# Minibinder substitutions against a Bacteroidota beta flower protein

The target is a 4-fold beta flower domain-containing protein from Bacteroidota.

Target sequence: MNALLDKSAKAIAYLNNNIITLPEGYVAGVILGHCVFGRSGSVVGKLFDQTLYATNGEIIARLQIQTTKETGNTDLMRRQAWELIQIIKDHQCPWIIPQNKWSVQSITTLLN

Starting binder: QMSKKNKELFEKIMKKFKEALKAKKTSLSEVKKFFGKEFLDSGGDLEMALYARQKIKRMERKIQ

Predicted starting complex, target first:
């Protein structure tokens, strides 16, 4: 369960041990519970029903449960994830109303 | 099972850092910087990282 796919089924990010990485290998977000936190430490979305939603309820990505075997998280990724955890101030996961609509926003824009 | 393994790992690493703090071999700043990395490197779950953050804050307040 490792890839986040756009509406064209292209892998645009990866998810391993609740750490979201971009294809370039950086940590761009973390998931705690269902709540997705971006690099600012703010809640930027929610992951449930194998779907990553923005806070306005638009679809950002679909989770592919069985992807190619990628490497686990690196030492650098885990350090970056820990650093992000340190700046999170509000742990509350907002209520969202799912939309049946793909966002025009990229996952990179969402997580920044 | 996962929670038990994570708890045991957390306590092992916390004990190591507490001993190093008492011996002045590290600082609270270093513990905050490196605890989570060591926990995750040793197979700890990210979701337990919030727990680790809380425990380190409590330790920091008690020292100060």
């Amino acid at each position: 369960m490792n890839a986040l796919l756009d509406k064209s089924a292209k892998a645009i990010a990866y998810l391993n041990n609740n750490i979201i990485t971009l294809p370039e290998g950086y940590v761009a977000g973390v998931i705690l519970g269902h709540c997705v936190f971006g690099r600012s430490g703010s809640v930027v979305g929610k992951l449930f029903d194998q779907t990553l939603y923005a806070t306005n309820g638009e679809i950002i990505a679909r989770l592919q449960i069985q992807t190619t075997k990628e490497t686990g998280n690196t030492d650098l990724m885990r350090r970056q994830a820990w650093e992000l955890i340190q700046i999170i101030k509000d742990h509350q996961c907002p209520w969202i109303i799912p939309q049946n609509k793909w966002s025009v926003q990229s996952i990179t824009t969402l997580l920044n | 099972q996962m929670s038990k393994k994570n708890k045991e790992l957390f306590e092992k690493i916390m004990k190591k850092f507490k001993e190093a703090l008492k011996a002045k071999k590290t600082s609270l700043s270093e513990v905050k910087k490196f605890f989570g990395k060591e926990f995750l490197d040793s197979g700890g779950d990210l979701e337990m990282a919030l727990y680790a953050r809380q425990k380190i804050k409590r330790m920091e307040r008690k020292i100060q």

All structures and binding effects described here are computed predictions, and none has been measured.

## Round 1: L46W

L46W is predicted to impair binding. In the starting design, L46 on helix 3 rests against target N18, I19 and V30. With tryptophan the binder has no reliable placement, perhaps because the rigid indole fits this patch poorly.

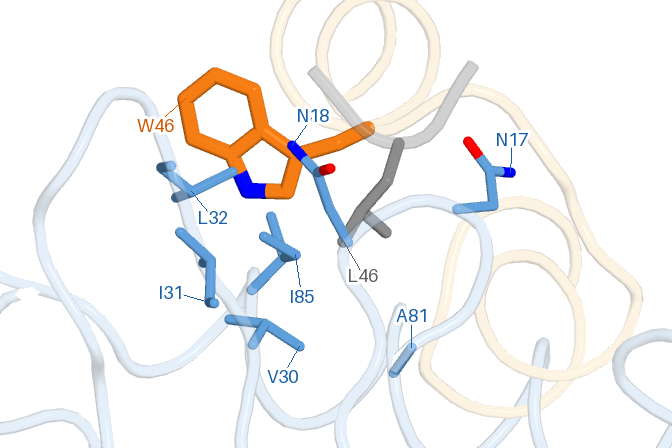
L46W overlaid on the earlier pose near target N18, V30 and I85, with the old side chain gray, the new one orange and target residues blue. These views use one predicted model apiece and draw its polar contacts as dashes; the description keeps to bonds found in a majority of the models.

## Round 2: K33D

The predicted effect of K33D is negative. K33, on helix 2, only grazes target W82, and the variant cannot be docked with confidence. So slight a contact does not explain the loss, though aspartate reverses the charge and is a poor helix former.

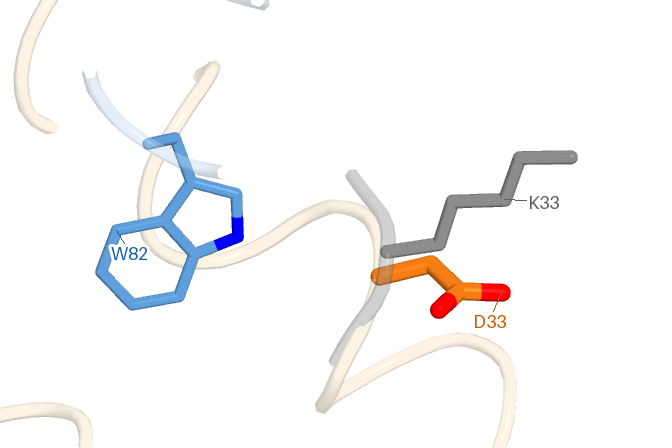
K33D beside target W82.

## Round 3: K33D and L40M

With K33D and L40M, the design is predicted to bind worse. L40 on helix 2 originally lies against target R78, but the variant's pose is uncertain. K33D is unfavorable by itself, so we learn little about the methionine.

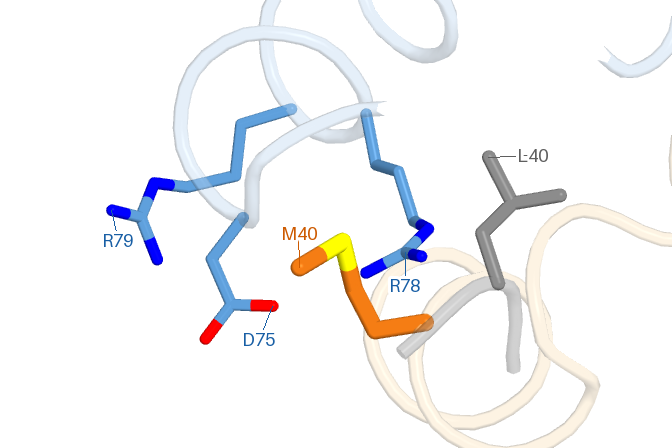
L40M with target D75, R78 and R79.

## Round 4: G36K, L40V and L46H

Together, G36K, L40V and L46H are predicted to impair binding. Lysine adds bulk where G36 on helix 2 skims target W82, valine shortens the side chain facing R78, and histidine brings a polar ring to the I19 and V30 patch. Any of these could account for the lack of a dependable pose.

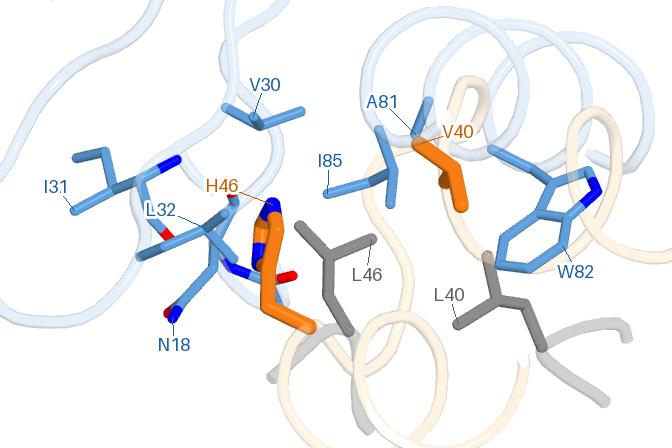
L46H and L40V overlaid on the earlier pose, near target N18, V30, W82 and I85.

## Round 5: G36M, K37L and L46Y

For G36M, K37L and L46Y, the predicted effect is negative, with no convincing complex. Position 36 again grows near target W82, helix 2 loses the lysine that leans on R79, and position 46 takes another ring. Rings there have consistently fared poorly, though only tryptophan has been tried alone.

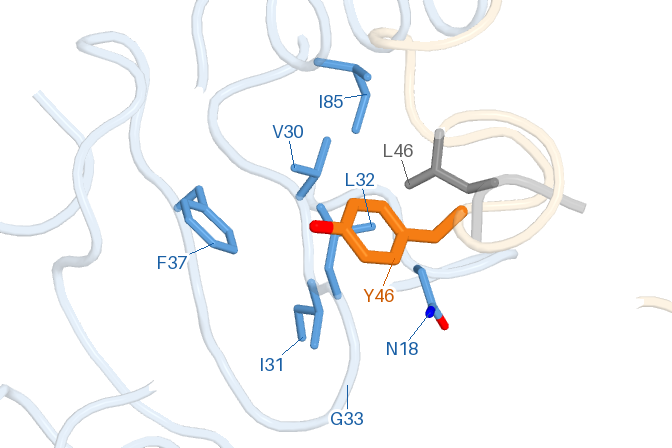
L46Y overlaid on the earlier pose, near target N18, V30 and L32.

## Round 6: K37Q

K37Q alone is predicted to bind worse. Glutamine replaces the lysine lying along target R79, and the docking becomes unreliable. The lysine's reach or its charge may matter, with the target's acidic D75 nearby.

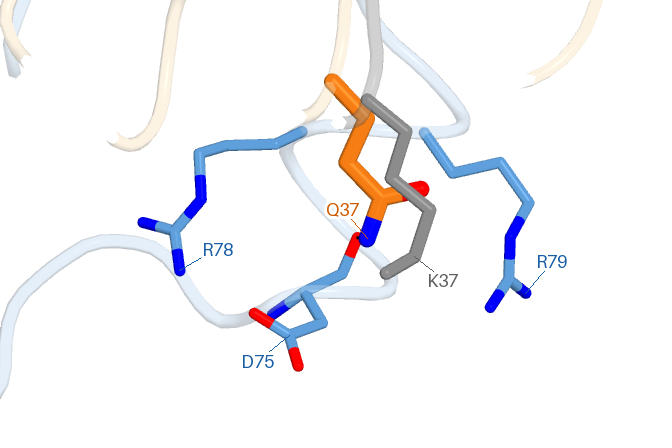
K37Q with target D75, R78 and R79.

## Round 7: I13L, L40M and L46M

The combination of I13L, L40M and L46M is predicted to impair binding. I13 on helix 1 has no lasting target contact, while the leucines meet target R78 and the N18, I19 and V30 patch. All the substitutions are conservative, yet no trustworthy pose emerges, and their effects cannot be separated here.

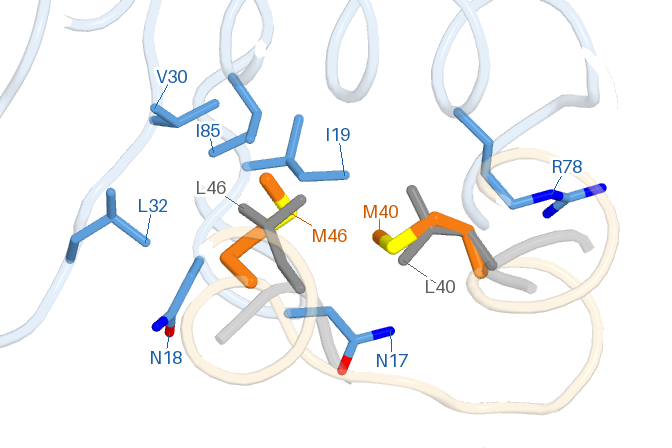
L46M and L40M with target N18, I19, V30 and R78.

## Round 8: D41S, L46M and K57R

D41S, L46M and K57R are predicted to improve binding, and this design replaces the start as the current lead. D41 on helix 2 forms a salt bridge with target R78 but sits close to the like-charged D75. Serine gives up the bridge, removes that repulsion and hydrogen-bonds to D75.

M46 keeps the leucine's contacts, extends to target N17, A81 and I85, and makes a backbone hydrogen bond with N17. Its flexible chain may follow the surface better than a ring can. On helix 3, R57 hydrogen-bonds to the backbone of target Q86, where lysine has no steady partner. Each change is plausible, but the credit belongs to the set.

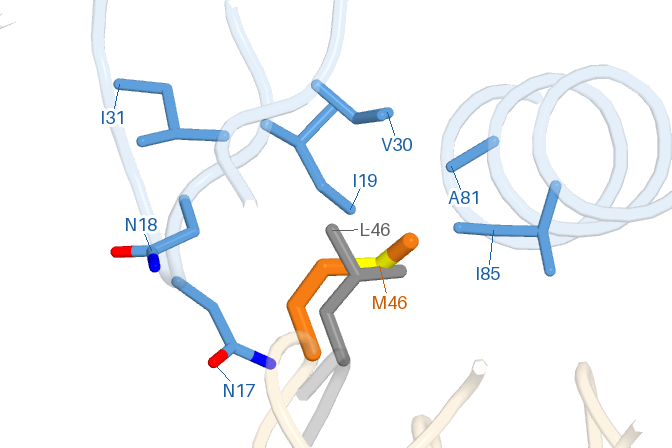
L46M with target N17, N18, I19, V30, A81 and I85.

## Round 9: I13L

With I13L added, the binder is predicted to bind better and becomes the current lead. Neither side chain at this helix 1 position holds a target contact, but binder K37 now also rests on target R78. The effect is presumably indirect, perhaps through packing between the helices. With I13L and L46M both in the current lead, L40M becomes the likeliest liability in round 7.

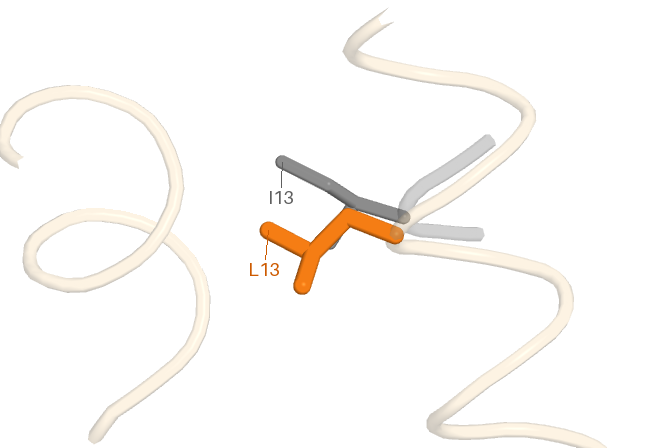
I13L, with no target residue close enough to draw.

## Round 10: F34N and R53F

The predicted effect of F34N with R53F is strongly negative, and the binder's position becomes uncertain. R53 on helix 3 hydrogen-bonds to target H91 and the backbone of I85 and I88, while lying against I85 and Q86. Phenylalanine cannot donate those bonds. F34 on helix 2 only brushes W82, but its replacement may also weaken the binder's own packing.

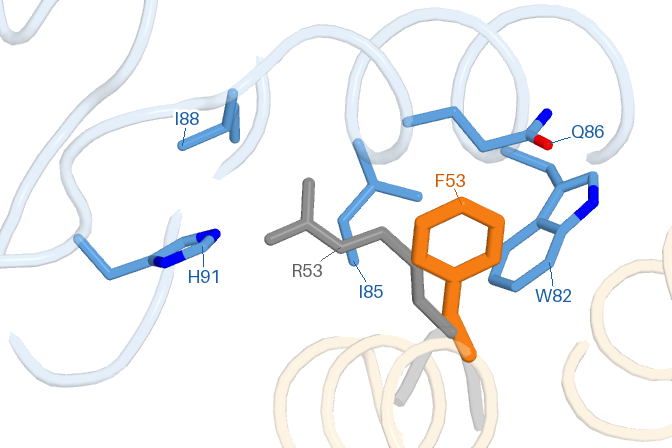
R53F with target I85, Q86, I88 and H91.

## Round 11: K16E

K16E is predicted to impair binding severely. K16 on helix 1 has no persistent target contact, so the interface does not explain why the pose becomes unreliable. The charge reversal might disturb interactions within the binder.

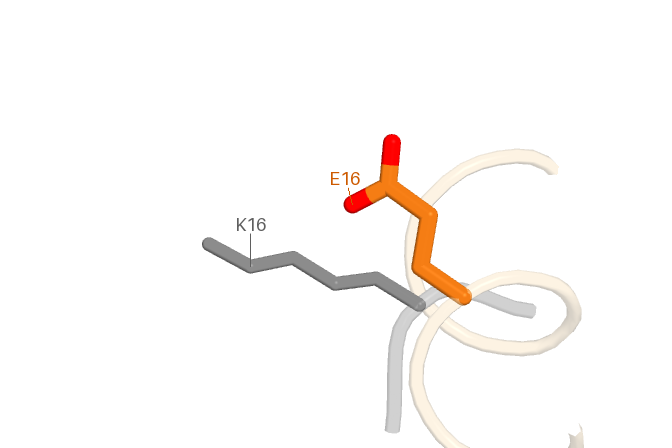
K16E overlaid on the earlier pose, with no target residue close enough to draw.

## Round 12: K32R, K37M and E47N

A binder carrying K32R, K37M and E47N is predicted to bind worse. R32 on helix 2 preserves the backbone hydrogen bond with target W82, and N47 on helix 3 keeps the glutamate's bonds to N18 and the G33 backbone. M37 retains target R79 but loses R78, and binder S41 loses its bond to D75. The visible losses thus cluster around position 37.

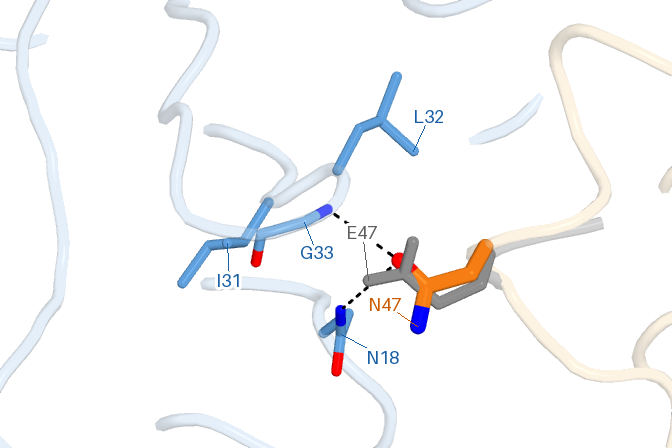
E47N with target N18, I31, L32 and G33.

## Round 13: F34Y

F34Y leaves predicted binding essentially unchanged and is not carried forward. The phenylalanine's faint contact with target W82 disappears with tyrosine, which suggests that this helix 2 position contributes little directly.

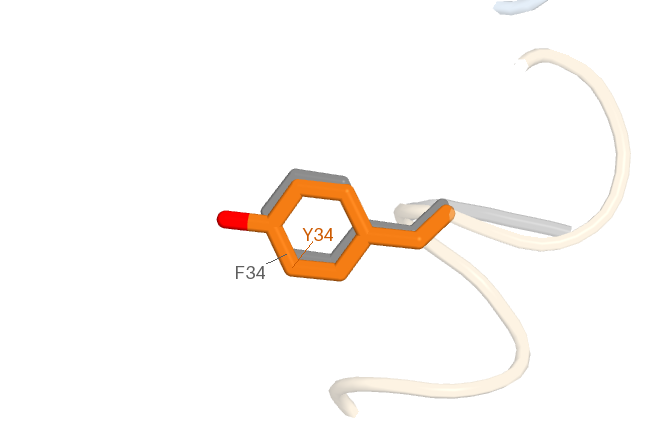
F34Y, with no target residue close enough to draw.

## Round 14: R53N

R53N is predicted to bind far worse, and no credible pose remains. Asparagine can donate hydrogen bonds, but it is probably too short to reach from helix 3 to the backbone of target I85 and I88, and it lacks the charge. Here the loss can be assigned to position 53 alone.

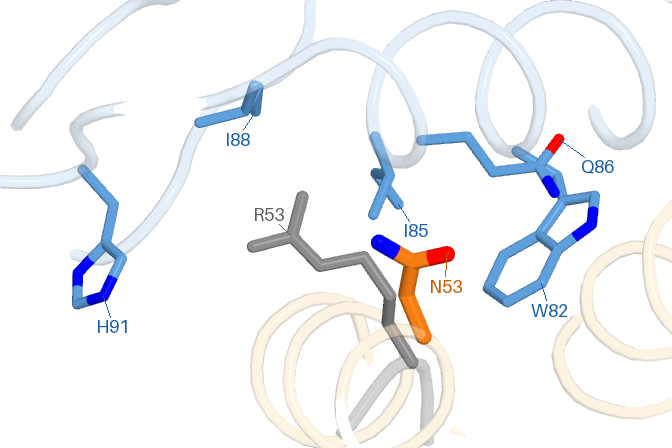
R53N with target I85, Q86, I88 and H91.

## Round 15: K32R and E47N

For K32R with E47N, the predicted effect is positive, making this the current lead. R32 keeps the backbone bond with target W82, and N47 holds the G33 backbone while letting go of N18. The gain appears at binder K37, which now lies against target D75 and forms a salt bridge with it. Which substitution brings this about is unresolved. Round 12 differs only by K37M, so that substitution accounts for its poorer prediction.

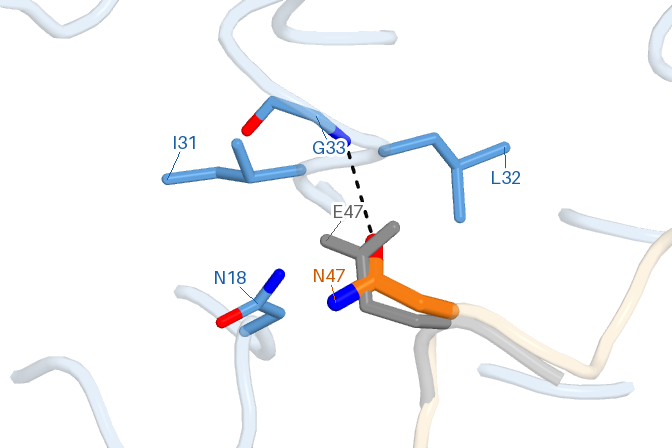
E47N beside target N18, L32 and G33.

## Round 16: K37M and K62E

K37M with K62E is predicted to impair binding sharply. M37 still lies along target R78 and R79 but loses D75, since a neutral side chain cannot form the salt bridge. That fits the earlier results at this position. Position 62 on helix 3 stays clear of the target, although its charge reversal may also contribute.

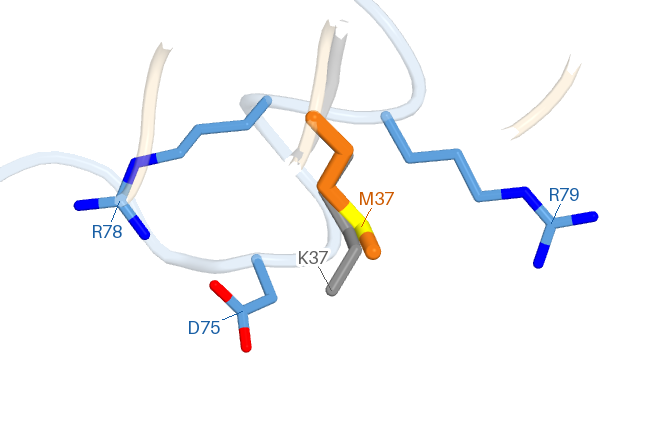
K37M with target D75, R78 and R79.

## Round 17: K7R and L9K

With K7R and L9K, the design is predicted to bind much worse. Neither helix 1 position engages the target before or after, yet the pose shifts. Binder F35 and F39 move onto target W82, and F39 also meets R78, while the R32 bond with W82 and the K37 salt bridge with D75 are lost. Replacing a hydrophobic leucine with lysine may rearrange the helices, but that is not tested alone.

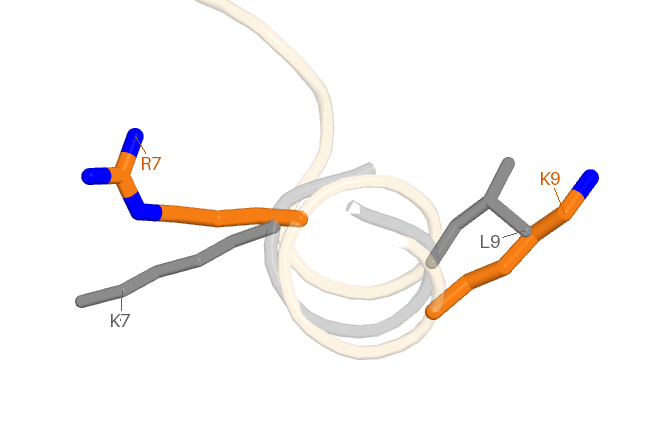
K7R and L9K with the old binder overlaid on the new pose, and no target residue close enough to draw.

## The final design

The best design overall comes from round 15 and carries I13L, K32R, D41S, L46M, E47N and K57R. It is predicted to bind far better than the start, with a confidently modelled interface.

Final binder: QMSKKNKELFEKLMKKFKEALKAKKTSLSEVRKFFGKEFLSSGGDMNMALYARQKIRRMERKIQ

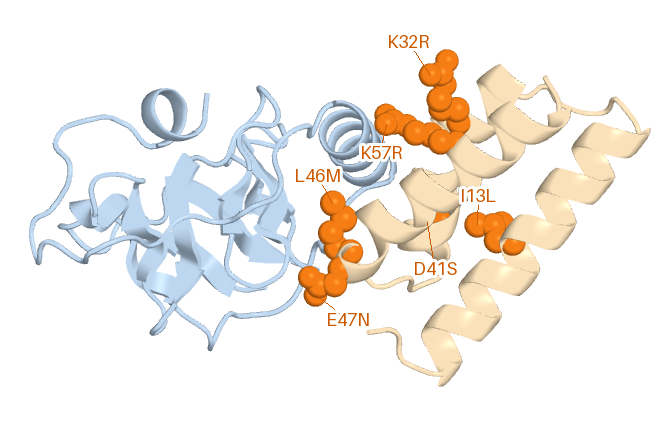
The final complex, with the target pale blue, the binder pale orange and side chains that differ from the start as orange spheres.

## What this target wants

The predictions favor a binder that lies along the target helix containing D75 and I87 and reaches the neighboring strands. The clearest preferences are for lysine at binder position 37, which pairs with target D75 and runs along R78 and R79, and arginine at 53, which reaches the backbone of I85 and I88. Beside them, binder L40 and the small, neutral S41 rest on target R78.

At position 46, the favored design has a flexible methionine spanning target N17, N18, I19, L32 and I85. Further nonpolar contact comes from binder A49 on I85, L50 on L32 and H91, and A52 and I56 on W82. Hydrogen bonds involving backbone atoms link binder R32, G44, N47 and R57 to target W82, N17, G33 and Q86, respectively, though these are not tested singly.

The predictions argue against rings at 46, neutral residues at 37, losing the arginine at 53, and acidic replacements for K16 or K33. Helix 1 also needs care, since substitutions there move predicted binding in both directions without touching the target.